Antibody Fv design against an Aeromonas YodC family protein

Target, a YodC family protein from Aeromonas: MSNYSVGDVVRLKSGGPMMTVTGRNYDNNCVCAWFDQMKEFSAIYPDAALYSEAQVQAQVQAQAERDREEMRRLSASLNDY

Starting Fv: VH: EVQLVESGGGLVQPGGSLRLSCAASGFTFSSSMIHWVRQAPGKGLEWVASINLYNGNTYYADSVKGRFTISADTSKNTAYLQMNSLRAEDTAVYYCARSSSYYTWGPKFDYWGQGTLVTVSS VL: DIQMTQSPSSLSASVGDRVTITCRASQSILNFLAWYQQKPGKAPKLLIYSASTLESGVPSRFSGSRSGTDFTLTISSLQPEDFATYYCQQSLGTPPSFSTFGQGTKVEIK

The two are predicted to dock like this:
């Protein structure tokens, strides 16, 4: 069972640009494409090397929530003095 | 040095069988793909079959599916093409070629053998 | 099914000429295209992969480029050893064919 379908937006777990899954090859690896300044780039990656767009956004969202809670705690501490 | 040597070609009647060998040396066989590509006399190149030696997956052109079987013996660094139910249109020089099993930028056939001739004639 | 159409089928040229060979894919193959050179009685030799990357040991007079599904092999100044047949190859590795070759372009001495 494949984790990604054609049209899904993914990124390498190590970082880099968001990429679109355009298909799968015979070894069932994702054929990925992206653009940089109107140039099309492509590469083939296994599913295990990729995060979904939702996974990336969830990680960003969780960090933003933690940052806001830390600022609230710091603000409360300063107001007591 | 990387070498690929094909053998097993010859003259065979239609409906007959032949097994080709591709003996490899000078590279890590188990992290490679091996490909069979044929060329009919005076014609262009036609991909026939491939095996990914890292994961064991095999692939066949529609023209040979069900008649040809690609395999390998990693202890002998040798790939094979078993050709059954041969037809006149299978007459060609058969090359073996390699690529890496790791192909982020797409497979490239960077080393080729010198070919072995298969003639299917009634 | 991905078809690769080369043009021209043959050409005649002189030493020193600039030679251009084109290959068109019937659908997107992204950058997964290679070029091969084959001399009579010999196996093909890889020149370019990933559309424009020169294989190690290949002279810099060879170059490759892409515009959409159109791919070009250029020999900037033809040498005597360049008279051969040239093939493009898609190697996207997707069904129904792992790889498809163009029909070839024969470069002959004028």

The target site comprises strand residues T22, R24, N25, N28, N29, V31, E40 and S42 to Y45, with loop residues Y26, D27 and P46. Binder residues are labelled heavy or light, and numbering runs sequentially along each chain rather than by an antibody scheme. All structures and binding outcomes here come from computation, not measurement. Each mutant is built on the baseline, the best design so far. Initially that is the starting Fv, which the model cannot place reliably on the target.

Mutant 1. With heavy Y59E + light F32D + light L92V, the modelled interface deteriorates. Two aromatics, in CDR-H2 and CDR-L1, become acids, and a CDR-L3 leucine shortens. Losing nonpolar surface may hurt, but neither design has a dependable pose to confirm this.

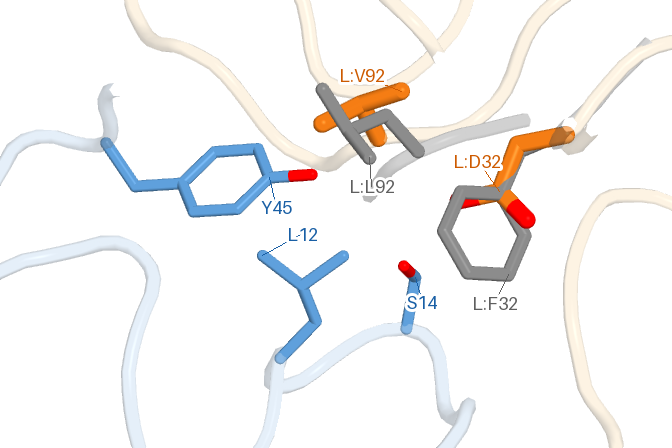
Light F32D + light L92V near target L12, S14 and Y45, with the old binder laid onto the new pose, old side chains gray, new ones orange and target residues blue. Dashes in these pictures mark polar contacts in a single prediction; the discussion ignores those that don't recur across predictions.

Mutant 2. Light P95T + light P96Y + light F98Y is less likely to bind, by the model. CDR-L3 gives up two prolines, which probably loosens it, and gains three hydroxyls. The placement remains too uncertain to read contacts.

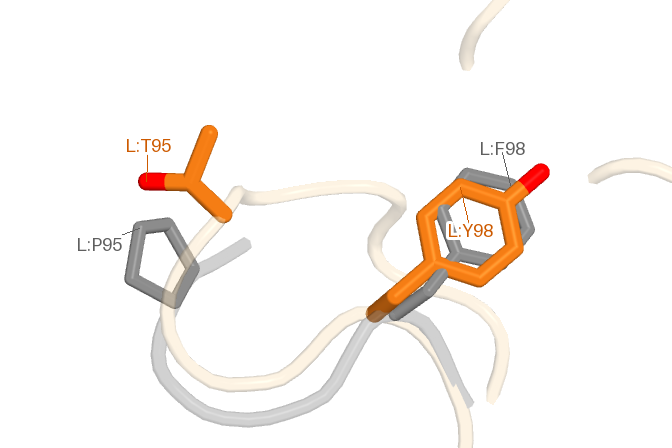
Light F98Y + light P95T, with the old binder laid onto the new pose and no target residue close enough to draw.

Mutant 3. Heavy N55D + light L30V + light S97R + light F98Y makes the modelled interface deteriorate. CDR-H2 gains an acid, CDR-L3 gains a base and a hydroxyl, and a CDR-L1 side chain shrinks. Without a settled pose, the cause is unknown.

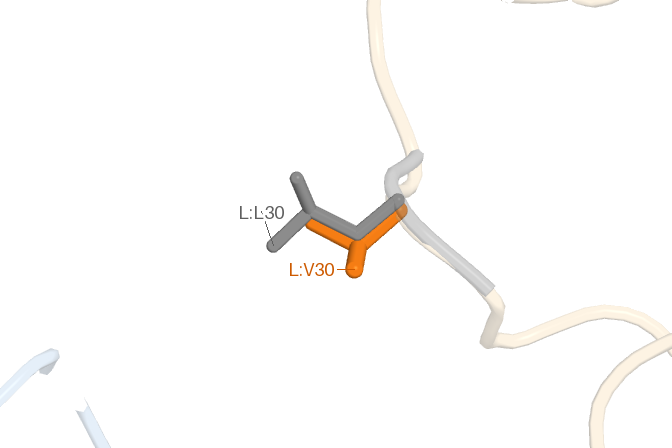
Light L30V, with the old binder overlaid on the new pose and no target residue in range.

Mutant 4. For light T94S + light P96D + light S97L, the model rates binding less likely. These CDR-L3 substitutions, including an acid for a rigid proline, yield no trustworthy contacts. The starting Fv remains the baseline.

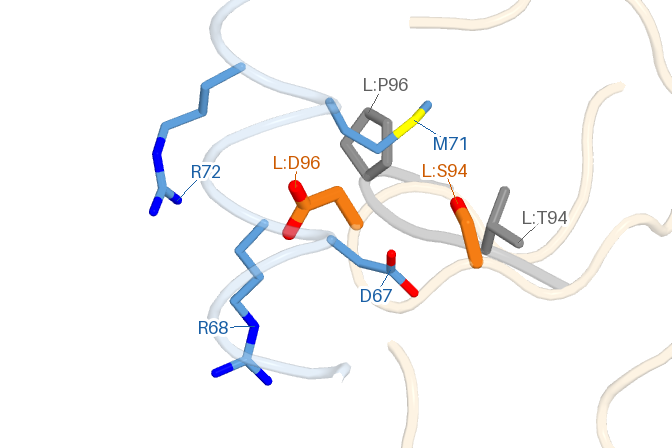
Light T94S + light P96D near target D67, R68, M71 and R72, with the old binder overlaid on the new pose.

Mutant 5. With heavy P107L + light S91T + light S99P, the modelled interface improves. A credible pose appears, in which heavy L107 in CDR-H3 and light P99 in CDR-L3 both rest against target Y26, while light T91 makes no consistent contact. Nonpolar side chains suit an aromatic ring, and the proline changes may also reshape both loops. No single substitution can be credited, and all three enter the baseline.

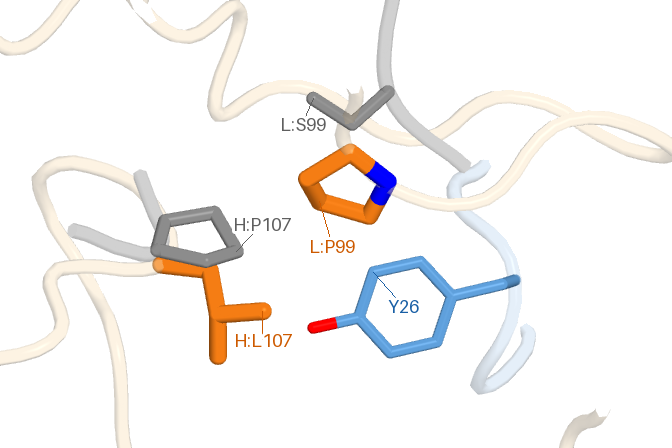
Heavy P107L + light S99P with target Y26.

Mutant 6. Heavy M33A + heavy T104S + heavy G106D + light P99T lowers the predicted likelihood of binding. In the baseline, heavy M33 in CDR-H1 and light P99 pack against target Y26. Heavy T104 makes a backbone-to-backbone hydrogen bond with target I44 and leans on target Y45, while heavy G106 grazes target I44. The mutant has no reliable pose, perhaps because nonpolar packing is removed and a charge arrives beside an isoleucine.

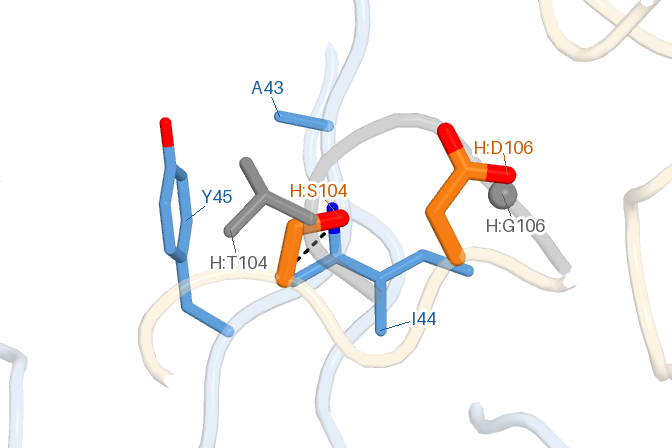
Heavy T104S + heavy G106D with target A43, I44 and Y45.

Mutant 7. Light L30F + light F32Y + light T94A leaves the modelled interface essentially unchanged in quality. Light L30 contacts only target S42, whereas phenylalanine also reaches target T22, V31, A33 and E40. Light F32 lies along target S42, A43 and I44; tyrosine trades the A43 packing for hydrogen bonds to that residue's backbone and to target S42. Light 94 skims target R24 and N25 either way. The added contacts bring no clear predicted gain, and the baseline stands.

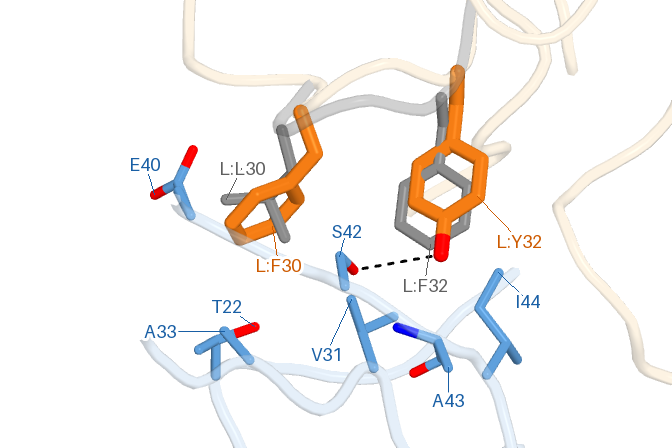
Light F32Y + light L30F with target T22, V31, A33, E40 and S42 to I44.

Mutant 8. Under heavy Y103M + heavy L107I + light N31L, the modelled interface deteriorates. Baseline heavy Y103 hydrogen-bonds to target N25, D27 and N29, with packing that includes target Y26 and I44. Light N31 bonds to the backbone of target E40 and, through its own backbone, to target S42. Methionine and leucine cannot reproduce those side-chain bonds, and isoleucine presents a different shape to target Y26. Any of these could explain why the pose becomes uncertain.

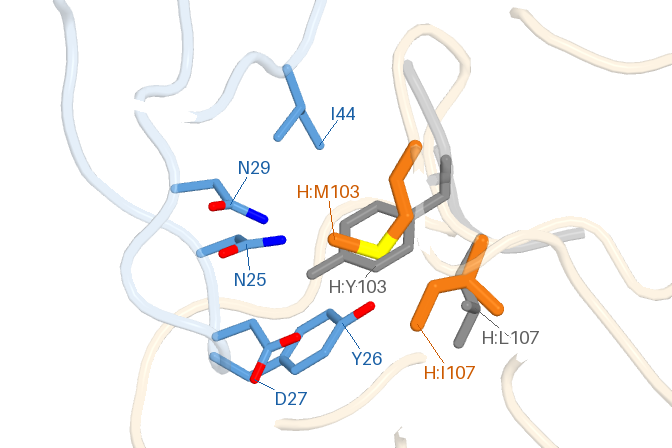
Heavy Y103M + heavy L107I with target N25, Y26, D27, N29 and I44.

Mutant 9. Heavy Y102F + heavy T104K + heavy W105S + light P96D is more likely to bind, by the model. Heavy K104 keeps the backbone bond to target I44 without threonine's packing on target Y45. Heavy 102 loses a faint contact with target Y45, heavy 105 leaves target A43, and light 96 has no stable contact before or after. Elsewhere, the backbone bond to target Y26 passes from light G93 to light L92, and light P95 shifts from target N25 and Y26 to R24. The substituted residues gain no contacts, so the benefit may come from CDR-L3 resettling. All four substitutions join the baseline.

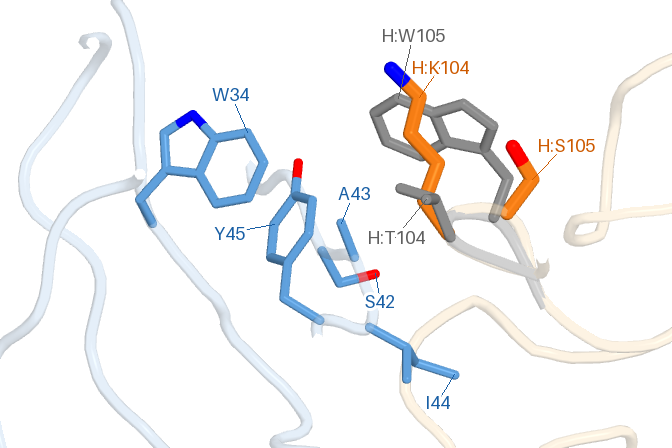
Heavy T104K + heavy W105S with target W34 and S42 to Y45.

Mutant 10. With heavy K104L + light T94I + light P95Q, the modelled interface deteriorates sharply. Heavy L104 packs against target Y45 but loses the backbone bond to target I44. Light Q95 replaces proline's packing on target R24 with glancing contacts, and light 94 stays peripheral. The bond between light L92 and target Y26 also disappears. Losing both backbone anchors is a plausible cause.

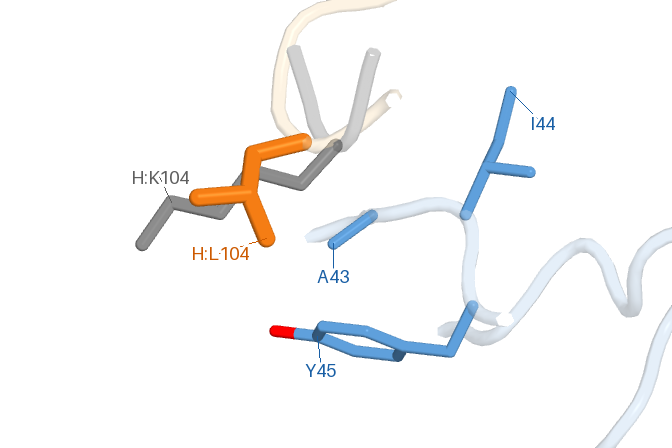
Heavy K104L with target A43, I44 and Y45.

Mutant 11. Heavy N55R + heavy K104L + heavy L107Y + light T94I is far less likely to bind, by the model. The heavy substitutions alter residues that bond to target D27, pair with target I44 and pack against target Y26, respectively; light T94 is marginal. Arginine might complement an aspartate, but no dependable pose survives. Extra bulk may contribute, as may the two substitutions shared with mutant 10.

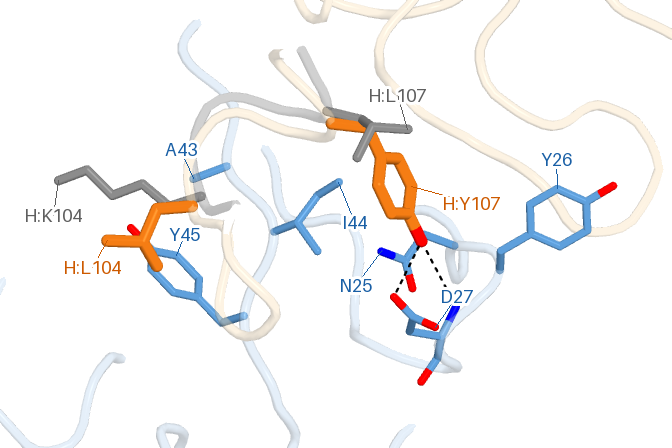
Heavy K104L + heavy L107Y with target N25 to D27 and A43 to Y45.

Mutant 12. Under heavy S100G + heavy F102Y + light T53S, the modelled interface improves. Heavy F102 has no lasting contact, whereas the restored tyrosine hydrogen-bonds to the backbone of target I44 and packs against target I44 and P46. Heavy 100 and light 53, in CDR-L2, make no steady contact in either form. The hydroxyl looks useful, but tyrosine here only brushes the target before mutant 9, so its fit probably depends on the surrounding loop. All three substitutions are carried forward.

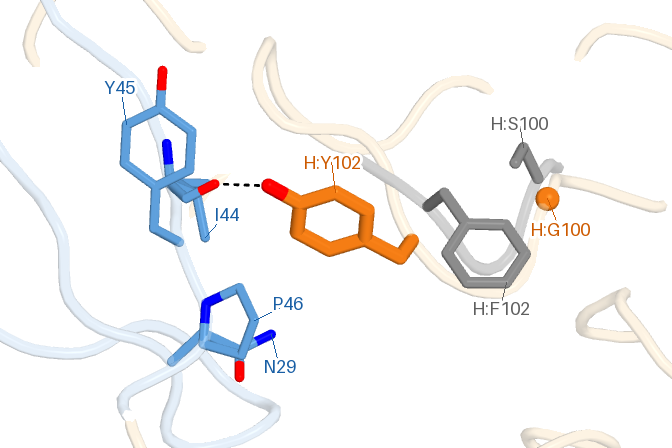
Heavy F102Y + heavy S100G with target N29, I44, Y45 and P46.

Mutant 13. For heavy N52A + heavy L107K + light G93D, the model rates binding much less likely. Alanine cannot supply the hydrogen bond from heavy N52 to target D27, and lysine puts a charge where leucine meets target Y26. Aspartate adds bulk and charge where light G93 skirts target R24 to Y26. The pose becomes unreliable, and any of the three could be responsible.

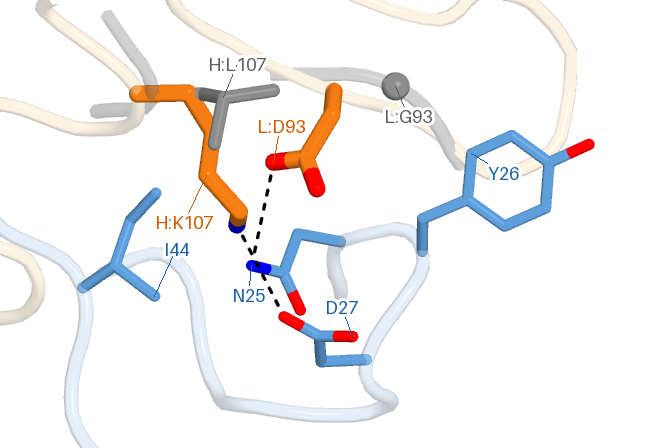
Light G93D + heavy L107K with target N25, Y26, D27 and I44.

Mutant 14. Heavy S101H + heavy K104V + light G93I makes the modelled interface deteriorate severely. In the baseline, heavy K104 pairs with target I44 and now also packs against target Y45. Heavy S101 just reaches target D27, and light G93 skims target R24 to Y26. The mutant cannot be placed with confidence, possibly because larger or beta-branched side chains disturb the approach of both loops.

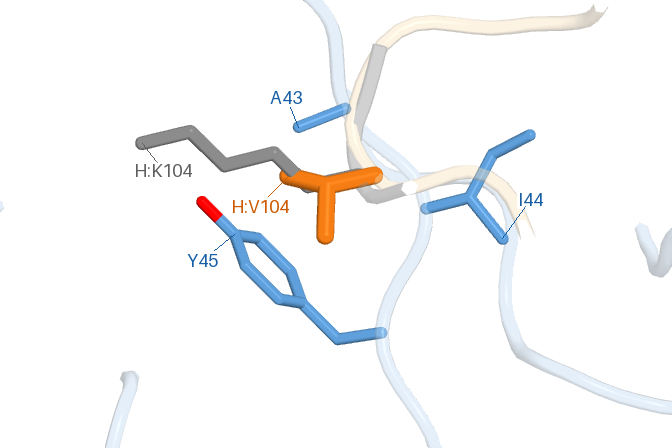
Heavy K104V with target A43, I44 and Y45.

Mutant 15. Heavy S101G + light S53N + light T94S is less likely to bind, by the model. Light 94 turns a glancing contact into a backbone bond with target Y26, but light L92 loses its own bond there and its packing on target I44. Heavy K104 leaves target Y45, heavy 101 loses its faint contact with target D27, and light 53 remains unengaged. The new bond apparently fails to repay these losses.

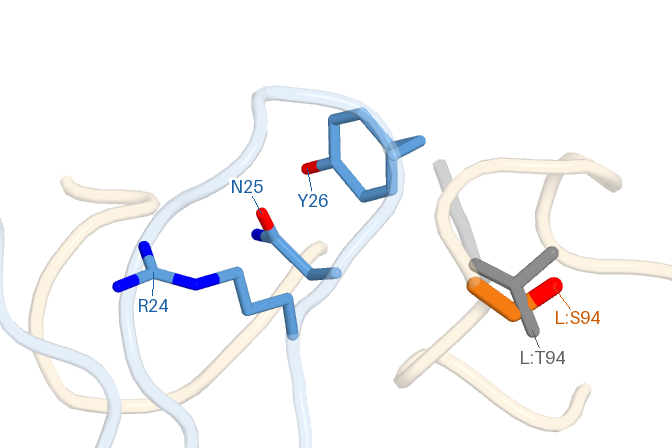
Light T94S with target R24, N25 and Y26.

The best design overall is mutant 12: VH: EVQLVESGGGLVQPGGSLRLSCAASGFTFSSSMIHWVRQAPGKGLEWVASINLYNGNTYYADSVKGRFTISADTSKNTAYLQMNSLRAEDTAVYYCARSGSYYKSGLKFDYWGQGTLVTVSS VL: DIQMTQSPSSLSASVGDRVTITCRASQSILNFLAWYQQKPGKAPKLLIYSASSLESGVPSRFSGSRSGTDFTLTISSLQPEDFATYYCQQTLGTPDSFPTFGQGTKVEIK

It carries heavy S100G + heavy T104K + heavy W105S + heavy P107L + light T53S + light S91T + light P96D + light S99P. By the model it is far more likely to bind than the starting Fv, and its interface is predicted with moderate confidence.

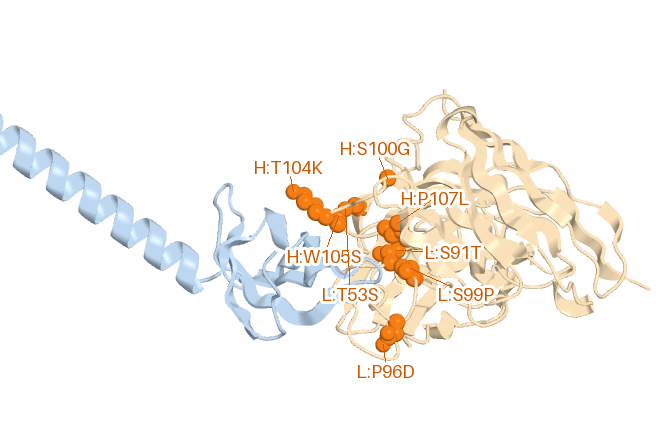
The whole final complex, with the target pale blue, the binder pale orange and side chains that differ from the start as orange spheres.

The predictions favor a binder that holds two patches of this target. At the first, target Y26 takes nonpolar and aromatic packing from heavy M33, Y59 and L107 and light F98 and P99, plus a backbone bond from light L92. Neighbouring target D27 takes neutral hydrogen-bond donors: heavy N52, N55, N57 and Y59. Light P95 rests on target R24.

At the second, target S42 to P46, the predictions favor hydrogen bonds to the backbone of target I44, from a tyrosine at heavy 102 and the main chain of heavy 104, where lysine and threonine both support the pairing. Hydrophobic light L30, F32 and L92 cover this strand, and light R66 in the framework forms a salt bridge with nearby target E40.

The predictions disfavor mutants with leucine or valine at heavy 104, replacements for heavy L107, larger residues at light G93, or altered donors around target D27, although each was tried only alongside other substitutions. They favor preserving the backbone bonds to target Y26 and I44 over simply adding contacts.